Engineer: An aspartate juts from a helix beside a nonpolar patch of valine and methionine. That is our site, on a DUF4174 domain-containing protein from Rhodobacterales.

The target sequence is: MKIKLSVFTAVFVASLSGASLAQDVTVDPPAVVTVDPAQMIRPAAEVTLDEFLWIKRPVVVFADNPADPRYVEQMDLLTSRLDPLDERDVVIITDTDPKARSAVRQELRPRGFSLTVLTKDGTIIFRSPAPRSEREISAAIDAVPLRRQEIRDRLNTVRE

The starting minibinder, 64 residues long, is: QDESPFDENGNFPMSRERLVRLYRLIYYLRVRREGGEPDEEDFEEFLEEMMREYEEYYREYLRQ

Analyst: That aspartate is the target's Asp76, next to Val72 and Met75, and the binder meets the site with two helices and a loop. All structures and binding effects here are model predictions, and experiments might show something different.

Engineer: Take the binder replacements L29W/E41Y/Y54M. Leu29 rests on the target's Pro37, Ala38 and Ile41, Tyr54 covers its Pro69 and Val72, and the binder's Glu41 has no stable contact.

Analyst: This candidate is predicted to impair binding, and no reliable pose emerges. Tryptophan may be too bulky, or Tyr54's ring may be missed, but the effects can't be separated.

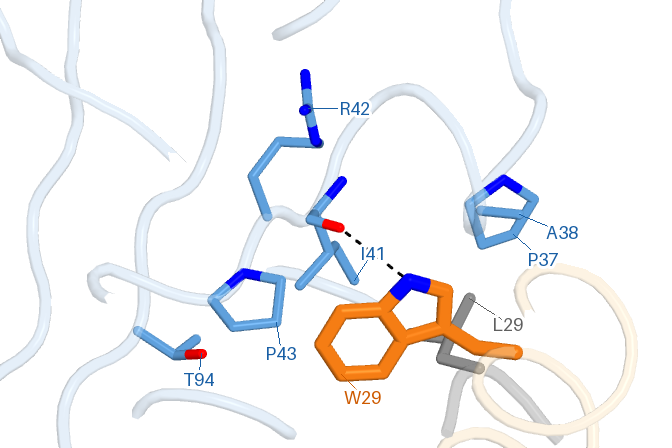
L29W beside the target's Pro37, Ala38 and Ile41, with the old side chain gray, the new one orange and target residues blue. In every panel, a dashed line is a polar contact in that particular model; the text follows the consensus of the predictions, so the two can differ.

Engineer: What about Q1N/R33Y? Gln1 is free. Arg33 hydrogen-bonds to the target's backbone at Ala38 and Ile41, touches Pro43 and pairs with Glu46, close to the like-charged Arg42.

Analyst: Predicted binding is essentially unchanged, so the starting design stays. Asn1 is also free, while Tyr33 keeps the Ile41 bond and lies against Pro43 and Glu46. The pose shifts, and binder Arg32 loses its salt bridge to the target's Asp36. Relief from repulsion may offset the lost charge pairs.

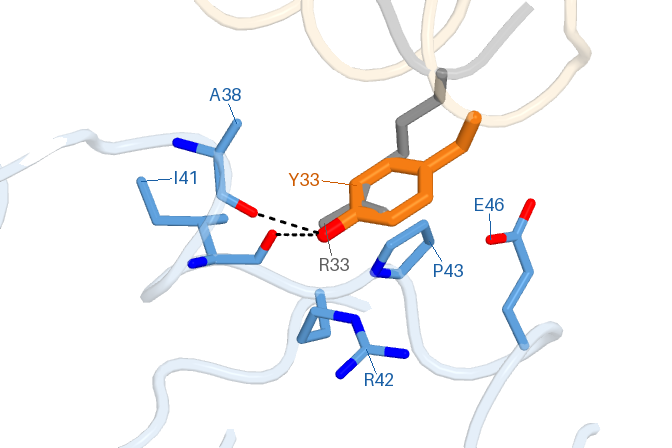
R33Y near the target's Ile41, Arg42, Pro43 and Glu46.

Engineer: And L29Y/D39S/E40Y? Of these, only Leu29 holds the target steadily, at Pro37, Ala38 and Ile41.

Analyst: It is predicted to impair binding severely, with no dependable placement. An aromatic at 29 may again crowd the patch, though two acidic side chains also disappear.

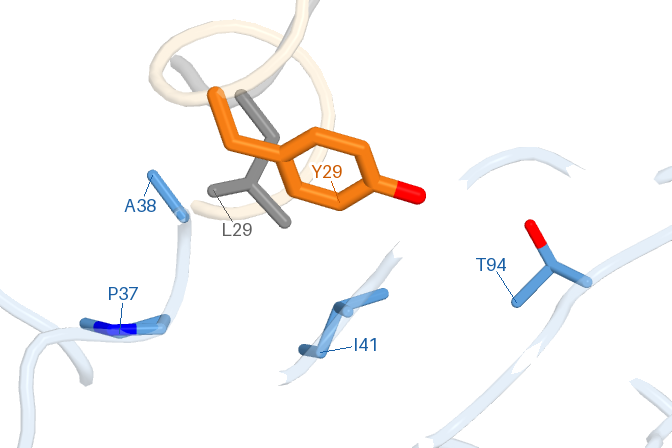
L29Y, overlaid on the earlier pose, by the target's Pro37, Ala38 and Ile41.

Engineer: How does M14L fare? Met14, in the binder's loop, leans on the target's Val72 and Asp76.

Analyst: That replacement is predicted to improve binding, giving the best design so far. Leu14 touches the same residues, but the pose shifts. Binder Arg21 gains a hydrogen bond to the target's Ser80 and binder Tyr61 reaches Pro69, while Tyr57 loses its bond to the target's Asp68. The branched, less flexible leucine probably fills the spot more neatly.

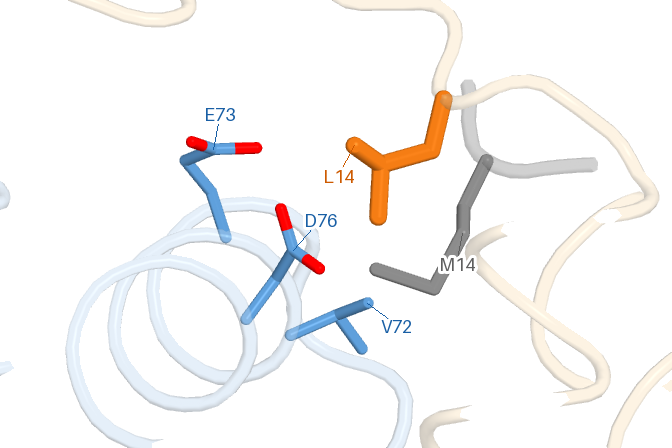
M14L against the target's Val72 and Asp76.

Engineer: Keeping Leu14, consider R18K/L19V/R21Y. Both arginines form salt bridges with the target's Asp76, Arg21 also hydrogen-bonds to Thr79 and Ser80, and Leu19 grazes Val72.

Analyst: Together they are predicted to impair binding. Lys18 keeps its salt bridge, but Val19 has no lasting contact and Tyr21 only brushes the target's Pro37. As the pose moves, binder Leu25 and Leu29 lose some packing. A thinner polar network around Asp76 is one plausible cause.

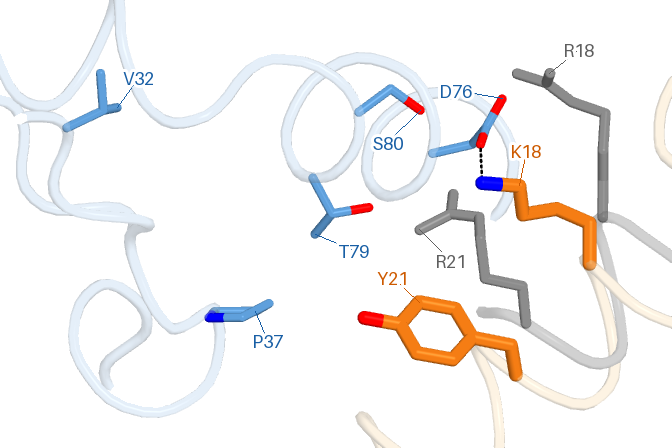
R21Y and R18K around the target's Pro37, Asp76, Thr79 and Ser80.

Engineer: What of L22M/R33K? Leu22 sits on the target's Val72 and Met75, and Arg33 touches Pro43 and pairs with Glu46.

Analyst: Conservative as they look, they are predicted to impair binding greatly. No trustworthy pose remains, so contacts can't explain why.

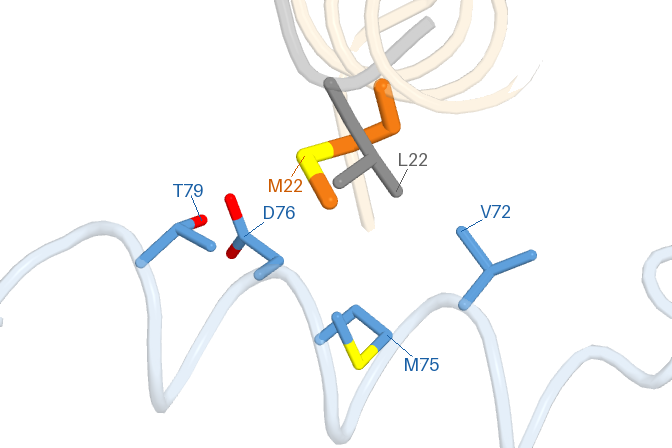
L22M among the target's Val72, Met75, Asp76 and Thr79.

Engineer: Then L14W/R21K/R32N? Leu14 meets the target's Val72 and Asp76, Arg21 bonds to Asp76, Thr79 and Ser80, and Arg32 pairs with Asp36.

Analyst: This set is predicted to impair binding sharply and leaves the pose uncertain. Tryptophan might overfill leucine's place, and neutral asparagine can't form a salt bridge.

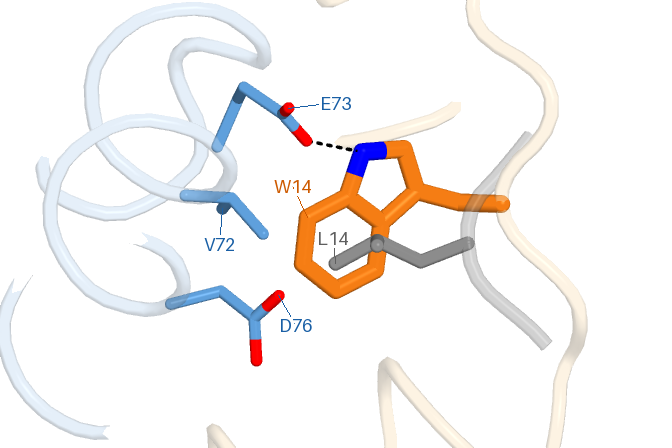
L14W near the target's Val72, Glu73 and Asp76.

Engineer: How about E3F/L29F/D39Q? Glu3 is free, Leu29 occupies its patch at the target's Pro37, Ala38 and Ile41, and Asp39 skims the target's Lys2 and Ile3.

Analyst: It is predicted to impair binding heavily, with no convincing pose. Each aromatic at 29 has come in a poorer candidate, suggesting limited room, although none came alone.

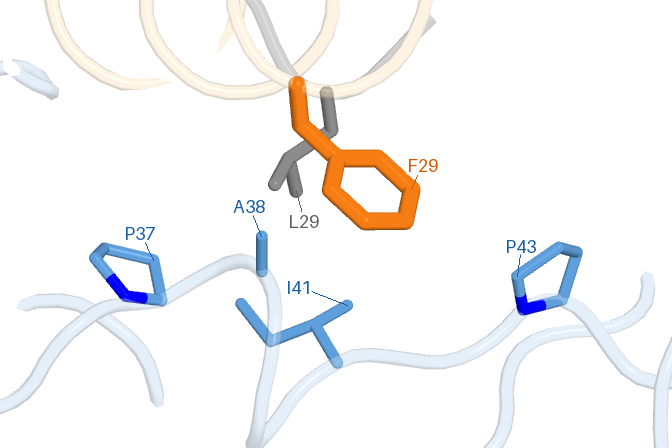
L29F, overlaid on the earlier pose, by the target's Pro37, Ala38 and Ile41.

Engineer: Take R33E/Y57L. Arg33 contacts the target's Pro43 and Glu46, and Tyr57 spreads over its Asn65, Ala67, Asp68 and Pro69.

Analyst: The pair is predicted to improve binding and joins Leu14 in the best design so far. Glu33 lies on Pro43 and Ala45, and Leu57 on Ala67 and Pro69. In the shifted pose, binder Tyr23 bonds to the target's Pro66 backbone, and binder Leu25 and Tyr28 reach Ala38, while Arg21 gives up Asp76 and Ser80. Better overall seating may outweigh the lost salt bridges, but neither replacement can claim the credit alone.

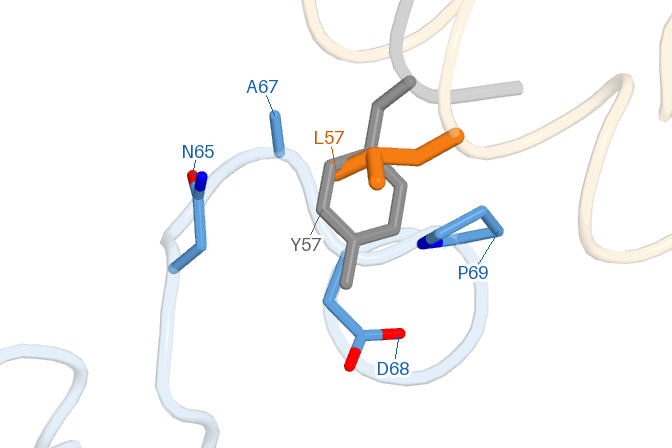
Y57L over the target's Asn65, Ala67, Asp68 and Pro69.

Engineer: On that design, what does L22F do? Leu22 still rests on the target's Val72 and Met75.

Analyst: By itself, it is predicted to impair binding. Phe22 keeps those contacts and adds the target's Tyr71, so the contacts don't explain the decline. Perhaps a rigid ring fits less comfortably here.

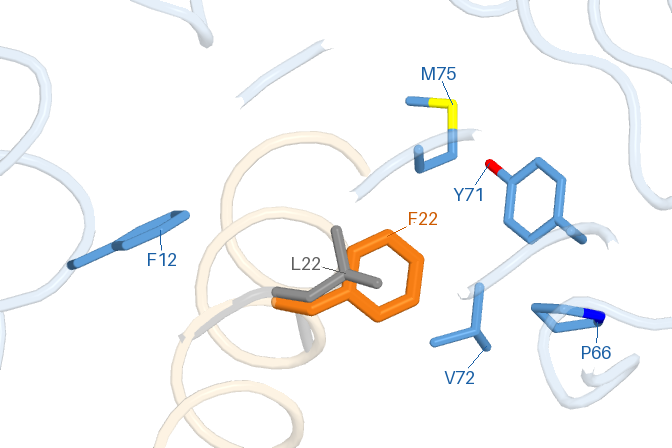
L22F by the target's Tyr71, Val72 and Met75, with the old binder overlaid on the new pose.

Engineer: And L22A/E33D? These shorten Leu22, on the target's Val72 and Met75, and Glu33, on its Pro43 and Ala45.

Analyst: Shortening both is predicted to impair binding. Ala22 hardly reaches Val72, and Asp33 keeps Pro43 but sits near the target's negative Glu46. The pose shifts, breaking binder Arg32's salt bridge to Glu46. Lost packing and repulsion could both contribute.

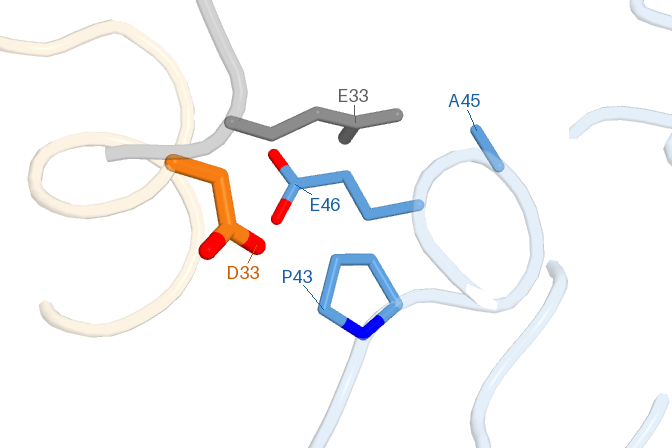
E33D beside the target's Pro43, Ala45 and Glu46.

Engineer: What about L22W/L57I? Leu22 covers the target's Val72 and Met75, and Leu57 its Ala67 and Pro69.

Analyst: They are predicted to impair binding drastically, and the binder finds no clear placement. Tryptophan may exaggerate phenylalanine's poor fit, while isoleucine, branched near the backbone, suits a helix less well than leucine.

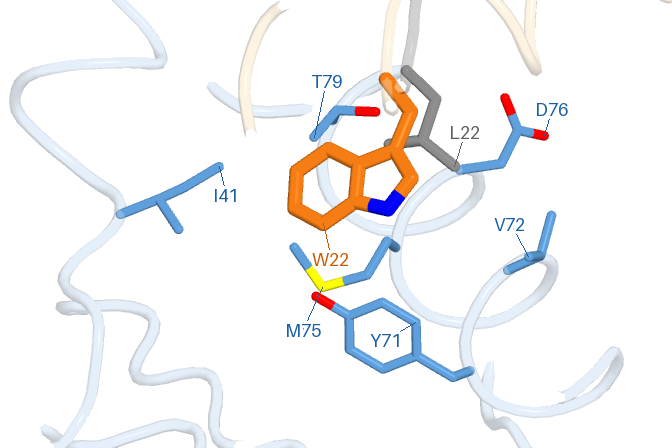
L22W, overlaid on the earlier pose, among the target's Tyr71, Val72, Met75 and Asp76.

Engineer: Consider L14Y/R32Y. Leu14 touches the target's Asp76. Arg32 bonds to its Ala38 backbone and pairs with Glu46, near Arg42.

Analyst: This candidate is predicted to impair binding by a wide margin, again without a credible pose. As with L14W/R21K/R32N, a ring at 14 coincides with losing Arg32, so either could be responsible.

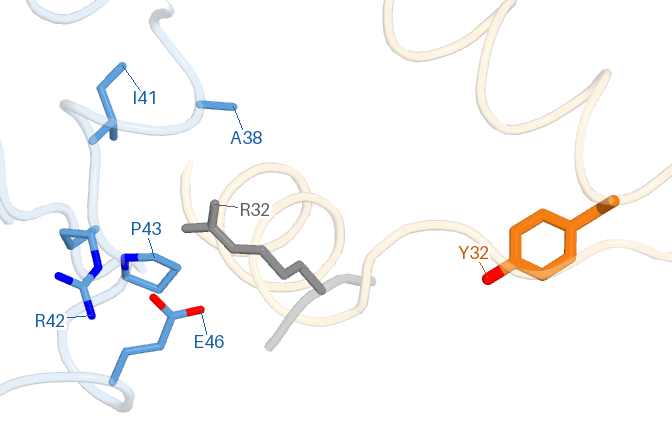
R32Y, overlaid on the earlier pose, near the target's Ala38, Arg42 and Glu46.

Engineer: How does R21Y/I26F/F46Y do? Ile26 touches the target's Tyr71, while the binder's Arg21 and Phe46 have no stable contact at this stage.

Analyst: It is predicted to improve binding, and all three enter the best design so far. Phe26 spans the target's Tyr71 and Met75, Tyr21 grazes Pro37 and Thr79, and binder Tyr46 stays off the interface. Binder Arg18 adds hydrogen bonds to Thr79 and the Asp76 backbone, though Leu22 leaves Val72. The wider nonpolar cover at 26 may help, but it isn't isolated. R21Y also appeared in a poorer candidate, when Arg21 still had bonds to lose.

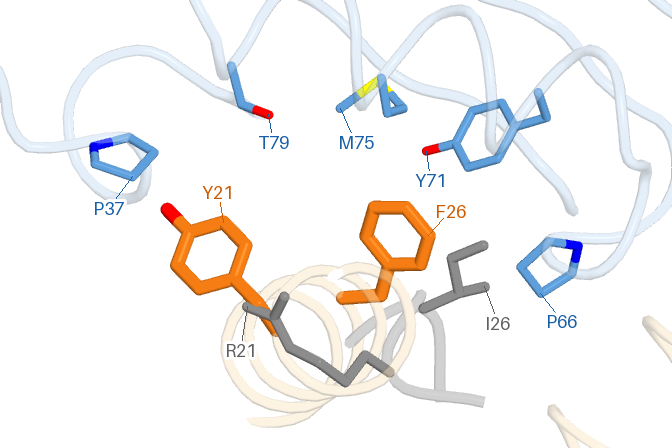
I26F and R21Y with the target's Pro37, Tyr71, Met75 and Thr79.

Engineer: From there, what of Y23E/F26E/Y58I? Tyr23 bonds to the target's Pro66 backbone, Phe26 covers Tyr71 and Met75, and Tyr58 rests on Pro69.

Analyst: These replacements are predicted to impair binding badly. The binder lands elsewhere, with Glu26 pairing with the target's Arg88 and Arg135, Glu23 brushing Arg135 and Ile58 on Ala140. A charge probably suits the original nonpolar patch poorly.

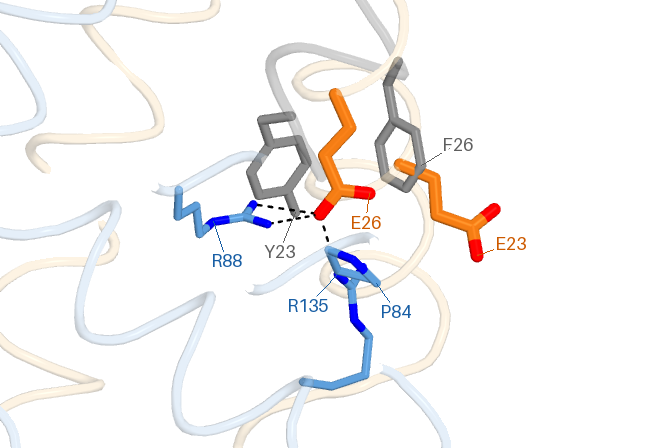
F26E and Y23E near the target's Arg88 and Arg135, with the old binder overlaid on the new pose.

Engineer: And Y23Q/L57K? Tyr23 has that bond to the target's Pro66, and Leu57 lies on Ala67 and Pro69.

Analyst: They are predicted to leave binding about the same and aren't kept. Gln23 preserves the backbone bond, and Lys57 lies against Asn65 and Pro69. Glutamine's amide and lysine's carbon chain seem adequate substitutes.

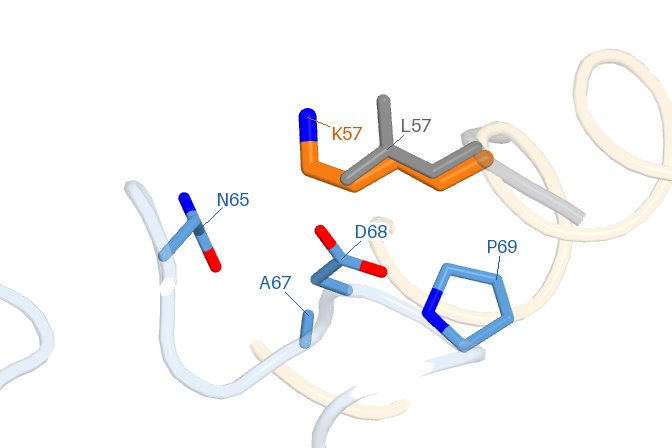
L57K over the target's Asn65, Ala67, Asp68 and Pro69.

Engineer: What about R18F/Y28Q/E53D? Arg18 grips the target's Asp76, Thr79 and Ser80, Tyr28 touches Ala38, and Glu53 hydrogen-bonds to Asn65.

Analyst: That combination is predicted to impair binding markedly. In a different pose, Phe18 meets the target's Val144 and Arg147, Asp53 skims Pro129, and Gln28 holds nothing. Phenylalanine can't reproduce arginine's polar bonds, a likely part of the loss.

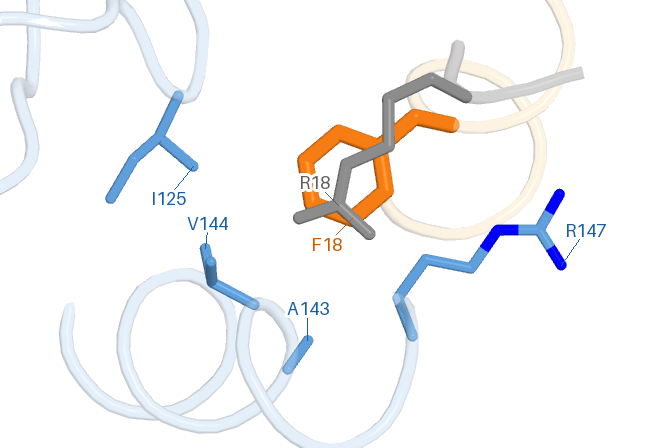
R18F by the target's Val144 and Arg147, with the old binder overlaid on the new pose.

Engineer: Which design comes out best overall?

Analyst: The one carrying M14L/R21Y/I26F/R33E/F46Y/Y57L. It is predicted to bind far better than the start, with a confidently modelled interface.

Its sequence is: QDESPFDENGNFPLSRERLVYLYRLFYYLRVREEGGEPDEEDFEEYLEEMMREYEELYREYLRQ

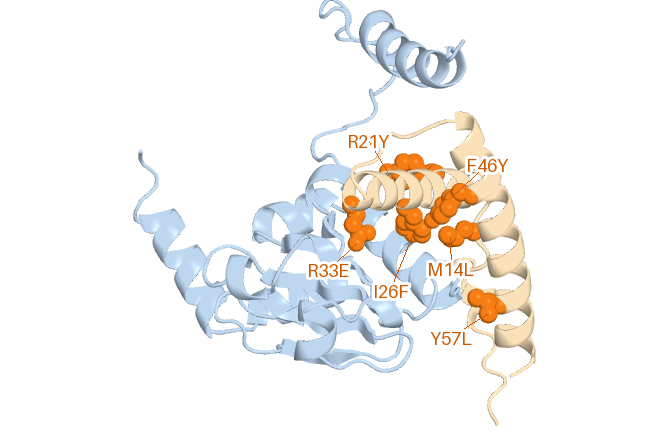
The final complex, with the target pale blue, the binder pale orange and side chains that differ from the start as orange spheres.

Engineer: So what does this target want from a binder?

Analyst: The predictions favor arginine at binder position 18, engaging the target's Asp76, Thr79 and Ser80, with leucines at 14 and 22 alongside and phenylalanine at 26 over Tyr71 and Met75. Binder Leu25, Tyr28 and Leu29 cover the stretch from the target's Pro37 to Ile41, Arg32 pairs with its Glu46, and Glu33 rests on its Pro43 and Ala45. On the binder's second helix, Tyr54, Leu57 and Tyr58 gather around the target's Pro69. Position 23 appears to accept either tyrosine or glutamine as a hydrogen-bond donor, and 57 seems to tolerate lysine.

The predictions argue against aromatics at 14, 22 and 29, shrinking 22, putting a charge at 26, and giving up the arginines at 18 and 32. Only the warning about phenylalanine at 22 rests on a lone replacement, so the others are less certain.